We start with a nanobody of 113 residues, set against an Arm DNA-binding domain-containing protein from Bacteroidota.

The target sequence: MKTKTSLLFYLKKPKNYQKGPVPIYLRITVESKRAEFITGRECEPGRWNAVAGRVTGAKEAVKSVNVYLGNLEQQLLDNGRDNQKQVSERRS

The starting design: QVQLQESGGGLVQAGGSLRLSCAASGNISEDSDYGWYRQAPGKEREFVAAIILESIKLYADSVKGRFTISRDNAKNTVYLQMNSLKPEDTAVYYCASDGGKYWGQGTQVTVSS

The two are predicted to dock like this:
């Protein structure tokens, strides 16, 4: 039995947003439970590819952000497998 | 309505270790998620580690293998064990809860070479 985990990077516009870069958030859903957290990176909305969950462009700063986002994503996929084992390891 | 108080920061030589604590108080939930972020002078705040959905642990690539996040629900406290510290780890470390809804005031960590 596999635990279903899904991931979404998205921009979360602040209240009263007018212009400028917007914080990138990461949402993780495991089964029916959801958590989200601020990644510490931001992106102009016009440069955000919502389907890919990445910043568009070829500059080194964009590449650095996308590598950072990719590393977070990989950890969540790995941790999703470990999450299935925690209950079966307790006996009492 | 949630307060977070960091402690355990200080000055340490490269290769050393520190343990940060984040005590949560107020109207807290057992379902809360917690994270550690850091900000060095002149840089953007960056993610360090999080413990979410009660048990899933996440780490920035730059600290994986060196830092460990954990929580003690009986004490409403989250810990960050920092080993093999490098000068690049020098920053103010902030505890955050519920995806960044609540933040502590930060604790300074300085790693000298």
């Amino acid at each position: 039995m596999k635990t279903k985990t899904s991931l979404l990077f998205y921009l979360k516009k602040p209240k009263n947003y007018q212009k400028g870069p917007v914080p990138i958030y990461l949402r993780i859903t495991v089964e029916s439970k959801r958590a989200e957290f601020i990644t510490g990176r931001e992106c102009e909305p016009g440069r955000w590819n919502a389907v890919a969950g990445r910043v568009t462009g070829a500059k080194e700063a964009v590449k650095s952000v996308n590598v950072y986002l990719g590393n977070l994503e990989q950890q969540l996929l790995d941790n999703g497998r470990d999450n299935q084992k925690q209950v079966s390891e307790r006996r009492s | 309505q949630v307060q977070l108080q960091e402690s355990g920061g200080g000055l340490v030589q490269a290769g050393g270790s520190l343990r940060l604590s984040c005590a949560a108080s107020g109207n807290i939930s057992e379902d809360s998620d917690y994270g550690w972020y850091r900000q060095a002078p002149g840089k953007e705040r960056e993610f360090v580690a999080a413990i979410i959905l009660e048990s899933i642990k996440l780490y920035a690539d730059s600290v994986k293998g060196r830092f460990t996040i954990s929580r003690d629900n009986a004490k409403n406290t989250v810990y960050l064990q920092m080993n093999s510290l490098k000068p690049e780890d020098t920053a103010v470390y902030y505890c955050a809860s519920d995806g960044g809804k609540y933040w502590g005031q930060g604790t300074q960590v300085t790693v000298s070479s």

All structures and binding effects here are computed, and only experiments could confirm them. Numbering runs sequentially along each chain and follows no antibody scheme.

The nanobody sits on the target mainly through CDR2 and its framework. In CDR2, I52 and L53 lie against target strand residues from I28 to A35, while L58 touches the target's F37, Q75 and L76. From the framework, F47 meets the target's F37 and L72, and Y37 hydrogen-bonds to the target backbone at I38.

## Round 1: D33V/G99I

The binder's D33 grazes target A35, and its G99 brushes target Y25, E36, F37 and I38. If we introduce D33V/G99I, what we see is looser predicted binding. No reliable pose emerges, so contacts cannot tell us why. The starting design remains the current lead.

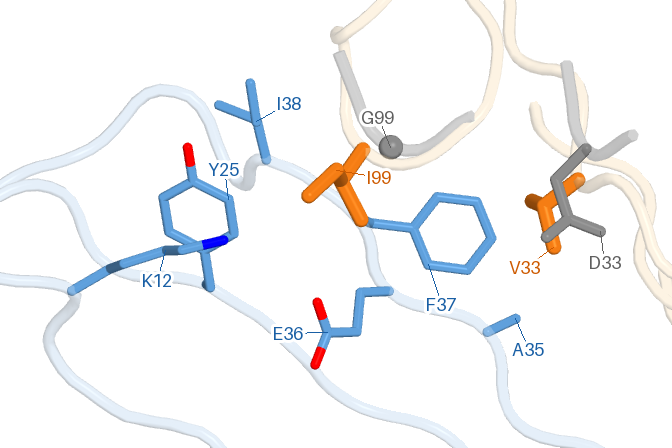
D33V and G99I near target Y25, A35, F37 and I38, with old side chains gray, new ones orange and target residues blue. Here and below, any dashes link polar atoms that lie close in one sampled model; the text goes by what most predictions agree on, which may be fewer bonds.

## Round 2: S55V/L58I

In CDR2, S55 hydrogen-bonds to target N83, and L58 rests on target F37, Q75 and L76. The sequence containing S55V/L58I is predicted to bind more tightly, and becomes the current lead.

V55 now meets target Q86, V87 and R90, I58 keeps F37 and L76, and the binder's E54 gains a salt bridge to R90. Added nonpolar contact may outweigh the lost hydrogen bonding, though we cannot credit either substitution alone.

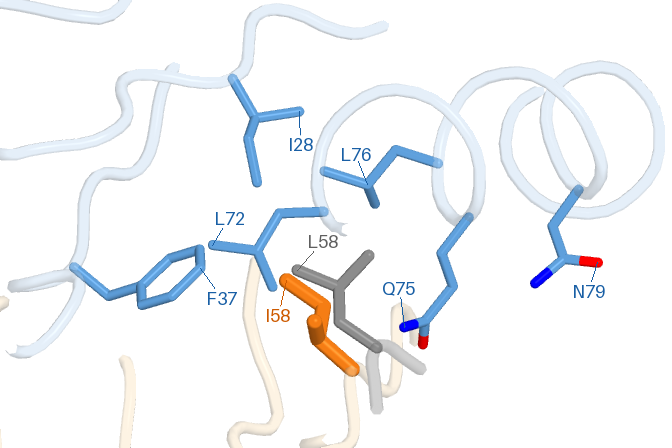
L58I among target F37, L72, Q75 and L76.

## Round 3: I56T/Y59Q

The binder's I56 touches target N83 and V87, while the backbone of its Y59 hydrogen-bonds to target Q75. If the binder undergoes I56T/Y59Q, its complex is expected to form less readily. Q59 keeps the backbone bond, and T56 hydrogen-bonds to N83 but lets go of V87. That lost hydrophobic contact is a plausible cost.

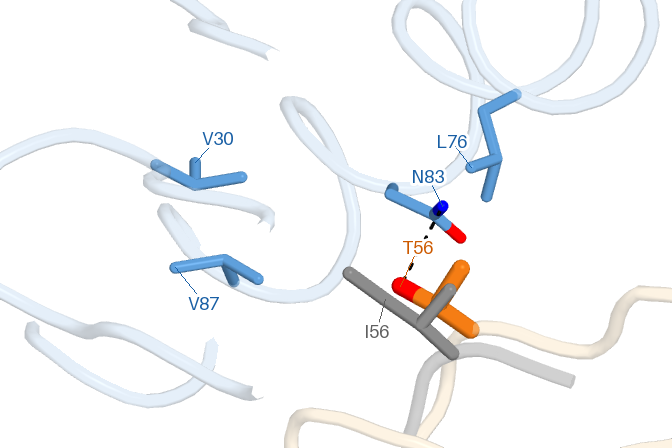
I56T beside target V30, L76, N83 and V87.

## Round 4: D31E/L53V

The binder's D31 has no steady partner, whereas its L53 nestles among target V30, K33, A35 and V87. Assuming the binder acquires D31E/L53V, the modelled complex is less stable. The pose shifts, E31 only skims K33, and V53 holds no lasting contact. Valine may be too short to reach leucine's partners.

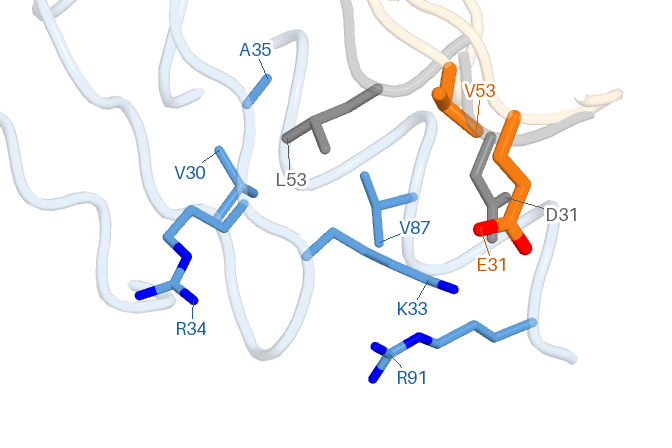
D31E and L53V with target V30, K33, A35 and V87.

## Round 5: V55Y

Our V55 lies against target Q86, V87 and R90. If we introduce V55Y, the prediction is looser binding. Tyrosine merely brushes target V30, the binder moves, and its E54 loses the salt bridge to R90. The ring probably cannot fit where the compact valine sits.

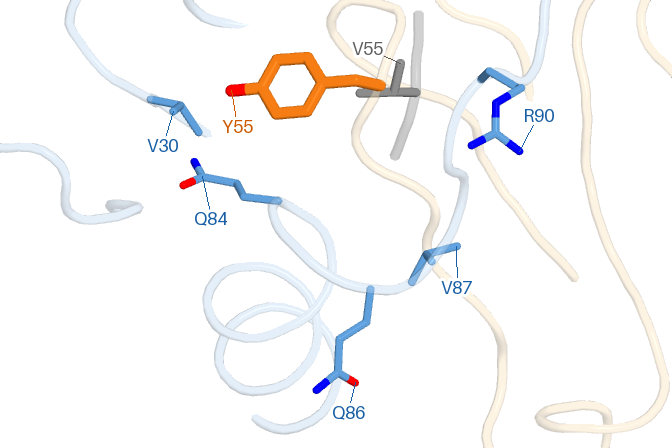
V55Y with target V30, Q86, V87 and R90.

## Round 6: I58F

The binder's I58 contacts target F37 and L76. The sequence containing I58F is computed to bind more loosely. Phenylalanine reaches target I28, L76 and N79 in a shifted pose, and the binder's L53 comes away from target V30 and A35. The extra bulk seems to displace the binder, and a new salt bridge from framework E44 to target R41 does not compensate.

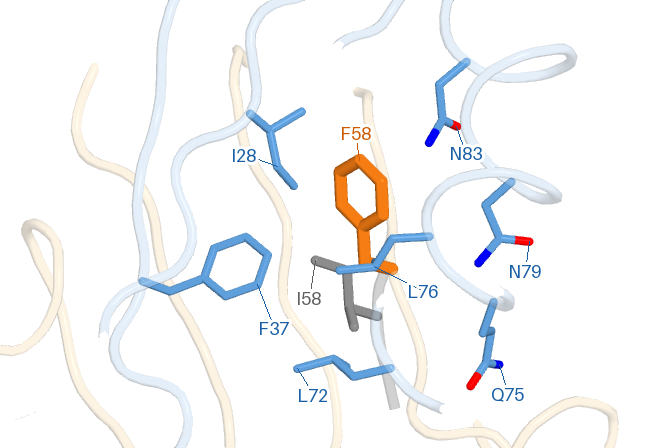
I58F among target I28, F37, L76 and N79.

## Round 7: L53V

Now we take L53V by itself, replacing the leucine that touches target V30, K33, A35 and V87. With this substitution, the complex is predicted to form less readily. V53 manages just a glancing contact with target R90. So shortening this side chain is costly even without D31E, probably because it leaves the hydrophobic patch uncovered.

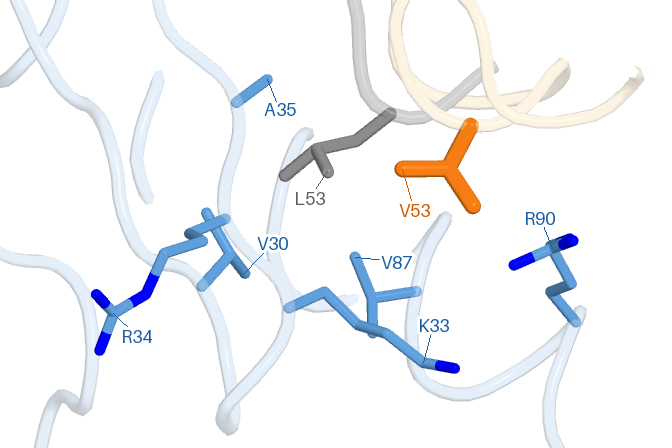
L53V near target V30, K33, A35, V87 and R90.

## Round 8: D33V/E54R

The binder's D33 lightly touches target A35 and E36, and its E54 forms the salt bridge with target R90. Assuming the binder acquires D33V/E54R, the complex is predicted to be more stable, and we carry both forward.

V33 settles against target A35 and F37, while R54 puts a positive charge beside R90, which should be unfavorable. Trading an acid near E36 for a nonpolar group may pay for that. But D33V also appears in the losing pair of round 1, so its partner substitution matters.

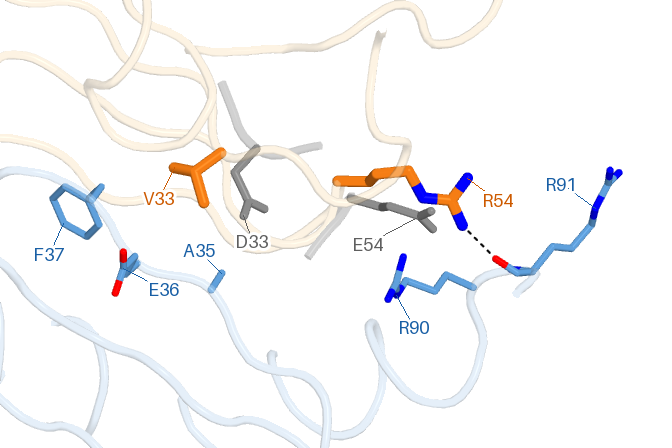
D33V and E54R with target A35, E36, F37 and R90.

## Round 9: R54Q/Y59H

Our R54 sits near the like charge of target R90, and our Y59 bonds through its backbone to target Q75. If we introduce R54Q/Y59H, predicted binding is roughly steady, and the current lead stays. Q54 grazes target R90 and R91, and H59 retains the backbone bond. Removing the repulsion brings no evident gain, which suggests it costs little.

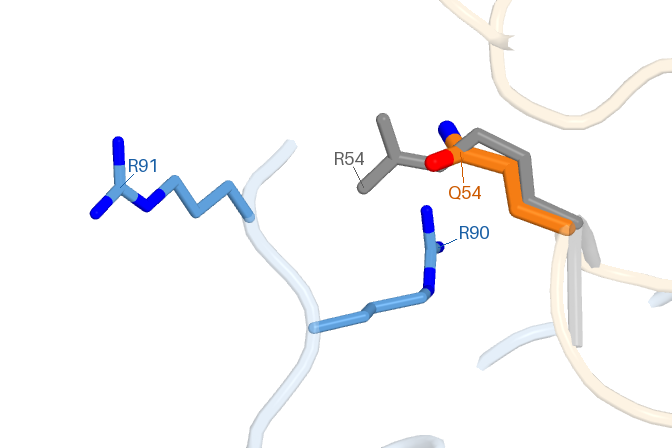
R54Q beside target R90 and R91.

## Round 10: I52L

In the current lead, I52 leans on target I28 and F37. The sequence containing I52L is predicted to bind more tightly, so we keep it. L52 touches target A35 and F37, while the binder's V33 gives up F37 and its I58 gives up target Q75. Moving the side-chain branch outward may suit the strand surface, although the contacts alone do not explain the gain.

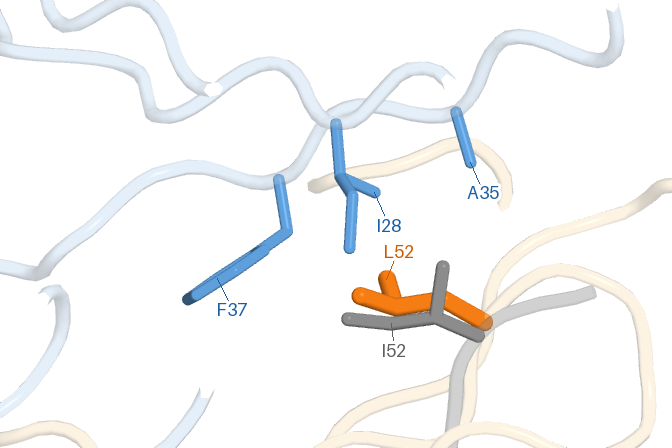
I52L with target I28, A35 and F37.

## Round 11: L53W/G99I

The binder's L53 covers target V30, K33, A35 and V87, and its backbone bonds to R90. The binder's G99 now shares a backbone hydrogen bond with target I38. If the binder undergoes L53W/G99I, its complex is expected to form far less readily. There is no dependable pose to inspect. Both substitutions add bulk, so crowding at either site is possible.

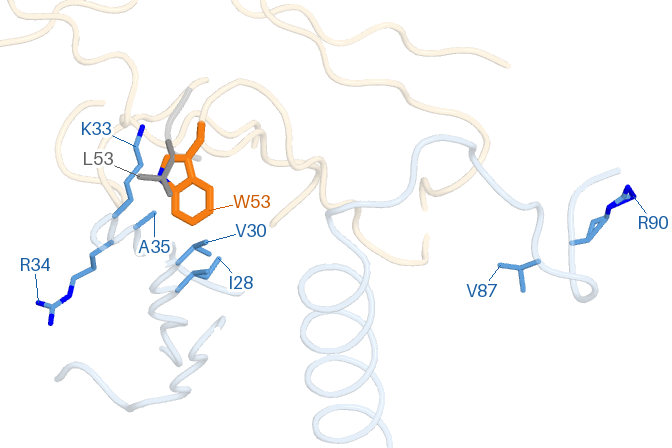
L53W among target V30, K33, A35 and V87.

## Round 12: I58T

Our I58 sits in a hydrophobic cluster of target F37, L72 and L76. Assuming the binder acquires I58T, the modelled complex is far less stable. Threonine keeps L76 and hydrogen-bonds to target Q75, but loses F37 and L72. It branches as isoleucine does, so its smaller size and polar hydroxyl are the likely problem.

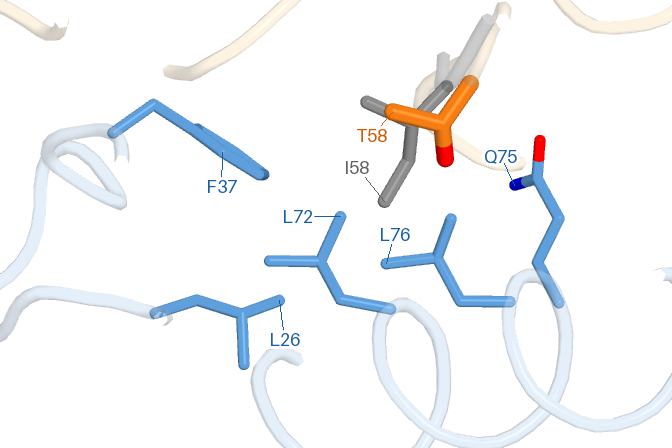
I58T with target F37, L72, Q75 and L76.

## Round 13: L52D/V55F

The binder's L52 rests on target A35 and F37, and its V55 on target Q86 and V87. If we introduce L52D/V55F, we see far looser predicted binding, and the pose is uncertain. Burying an acid on a nonpolar surface could be costly, and the ring at 55 may fit poorly, as tyrosine seems to.

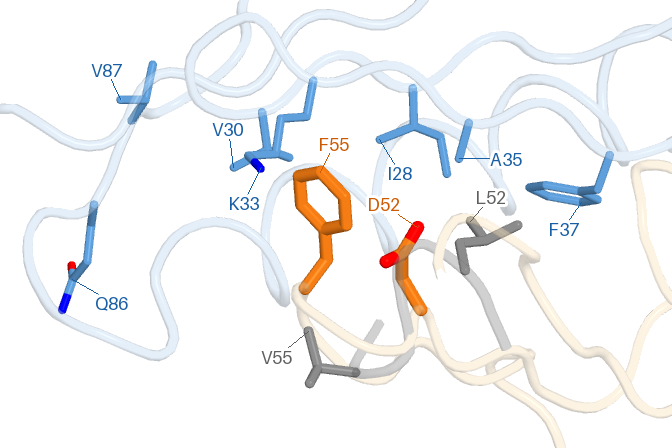
L52D and V55F near target A35, F37, Q86 and V87.

## Round 14: L52Y

Here only the binder's L52 changes, again starting from its contacts with target A35 and F37. The sequence containing L52Y is computed to bind far more loosely. Tyrosine retains A35 but loses F37, and the neighboring L53 loses target A35 and V87. Despite contacts gained elsewhere, the large ring appears to disturb the fit of both positions.

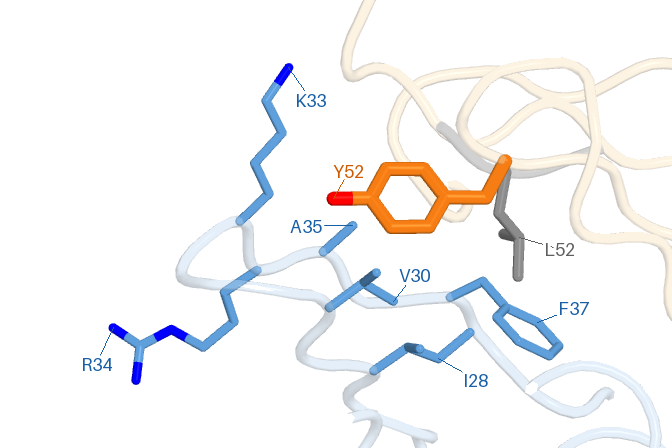
L52Y beside target I28, A35 and F37.

## Round 15: V33K/R54D

Our V33 touches target A35, and our R54 lies along target R90. If the binder undergoes V33K/R54D, its complex is predicted to form far less readily. No trustworthy pose results. Aspartate could in principle pair with R90, so a charged lysine by the nonpolar A35 is the more natural suspect, but that remains a guess.

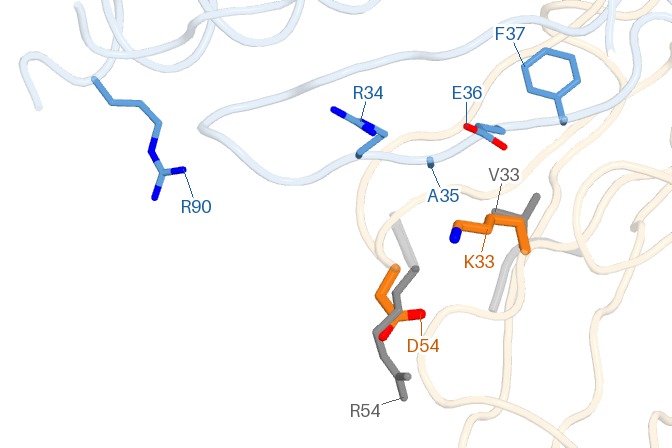
V33K and R54D with target A35, F37 and R90.

## Round 16: V33T/L53I

The binder's V33 and L53 share target A35, with the leucine also reaching target V30, K33, V87 and R90. Assuming the binder acquires V33T/L53I, the modelled complex is about as stable as before, and the current lead stands. T33 makes only faint contacts, while I53 holds V30, K33 and A35. Preserving side-chain size probably makes this pair tolerable.

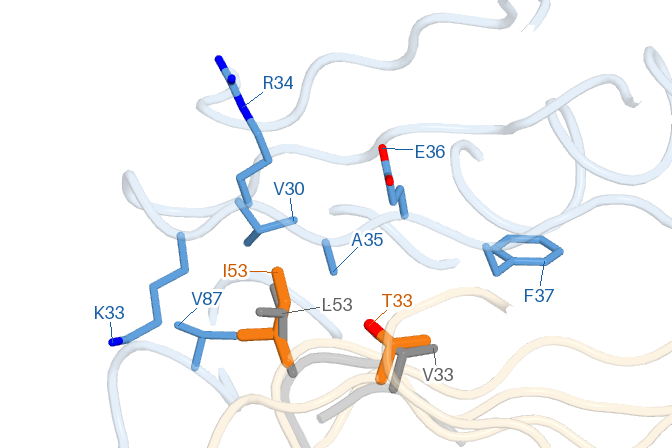
V33T and L53I among target V30, K33, A35 and F37.

## Round 17: L53H

We return to the binder's L53, which spans target V30, K33, A35 and V87. If we introduce L53H, the computed binding is far looser. Histidine touches K33 and hydrogen-bonds to the target backbone at R34, but the pose shifts and the binder's V55 leaves target Q86 and V87. A polar ring seems a poor replacement for an aliphatic chain here.

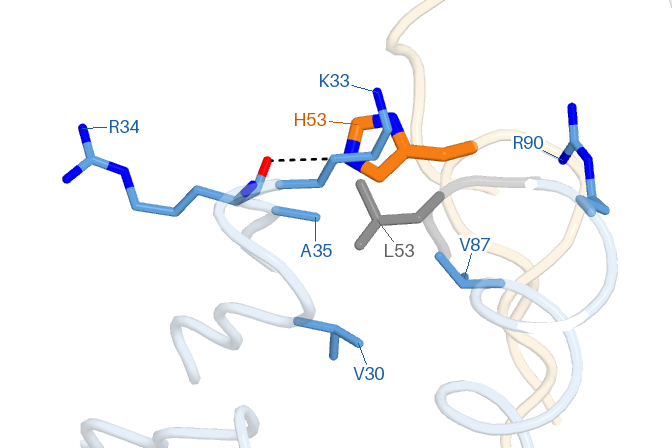
L53H near target V30, K33, R34 and V87.

## Round 18: K57N/G99K

The binder's K57 scarcely reaches target Q75, and its G99 pairs backbone to backbone with target I38. The sequence containing K57N/G99K is predicted to bind more loosely.

N57 stays marginal. K99 gains a salt bridge to target E36 and contacts with target Y25, but approaches the positive target K12 and loses the I38 bond. Those costs may exceed the gains, though K57N could contribute.

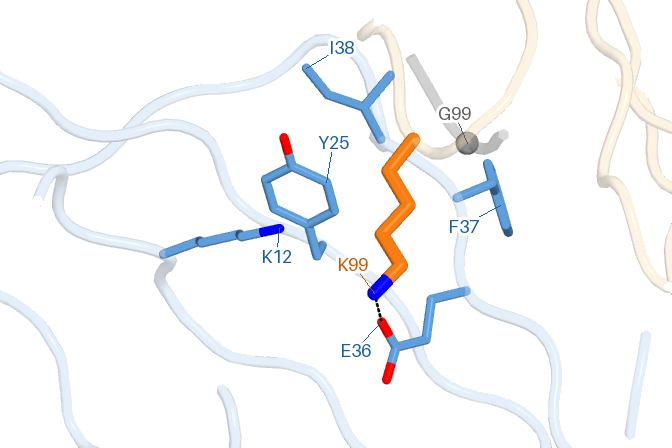
G99K with target K12, Y25, E36 and I38.

## Round 19: A50I/I58Q

Our A50 just brushes target F37, while our I58 presses against target F37, L72 and L76. If the binder undergoes A50I/I58Q, its complex is expected to form far less readily. We have no reliable pose, but a polar side chain at 58 would plausibly hurt, as threonine does. Added bulk at 50 may also matter.

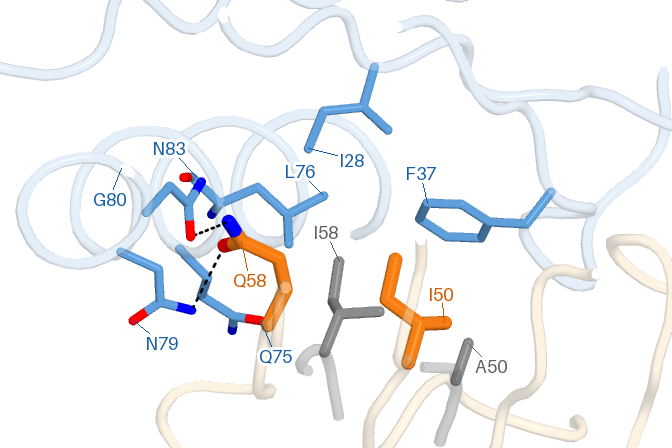
A50I and I58Q near target I28, F37, Q75 and L76.

## What this target wants

The best design overall is the current lead from round 10, carrying D33V/I52L/E54R/S55V/L58I. It is predicted to bind far better than the start, with moderate confidence in the modelled interface.

Its sequence: QVQLQESGGGLVQAGGSLRLSCAASGNISEDSVYGWYRQAPGKEREFVAAILLRVIKIYADSVKGRFTISRDNAKNTVYLQMNSLKPEDTAVYYCASDGGKYWGQGTQVTVSS

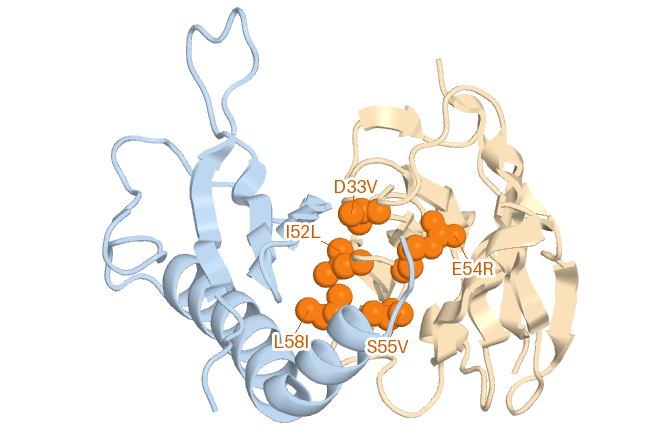
The whole final complex, with the target pale blue, the binder pale orange and side chains that differ from the start as orange spheres.

The predictions favor a CDR2 with aliphatic side chains of well-matched size. At binder position 52, leucine does best, against target A35 and F37. Position 53 wants leucine, or perhaps isoleucine, to reach target V30, K33 and A35. Valine suits 55, beside target Q86 and V87. Isoleucine suits both 56, by target I28, V30, N83 and V87, and 58, on target F37, L72 and L76.

Around this core, the favored design has a small uncharged residue at 33 and glycine at 99, though neither position is tested alone. It retains the framework contacts of Y37, F47, D61 and K64, and its D31 forms a salt bridge with target R90. Binder positions 54 and 59 appear more tolerant.

The predictions argue against rings at 52, 53, 55 and 58, a shortened side chain at 53, and polar groups in the hydrophobic core. On this surface, a new hydrogen bond or salt bridge does not appear to repay the loss of a close nonpolar fit.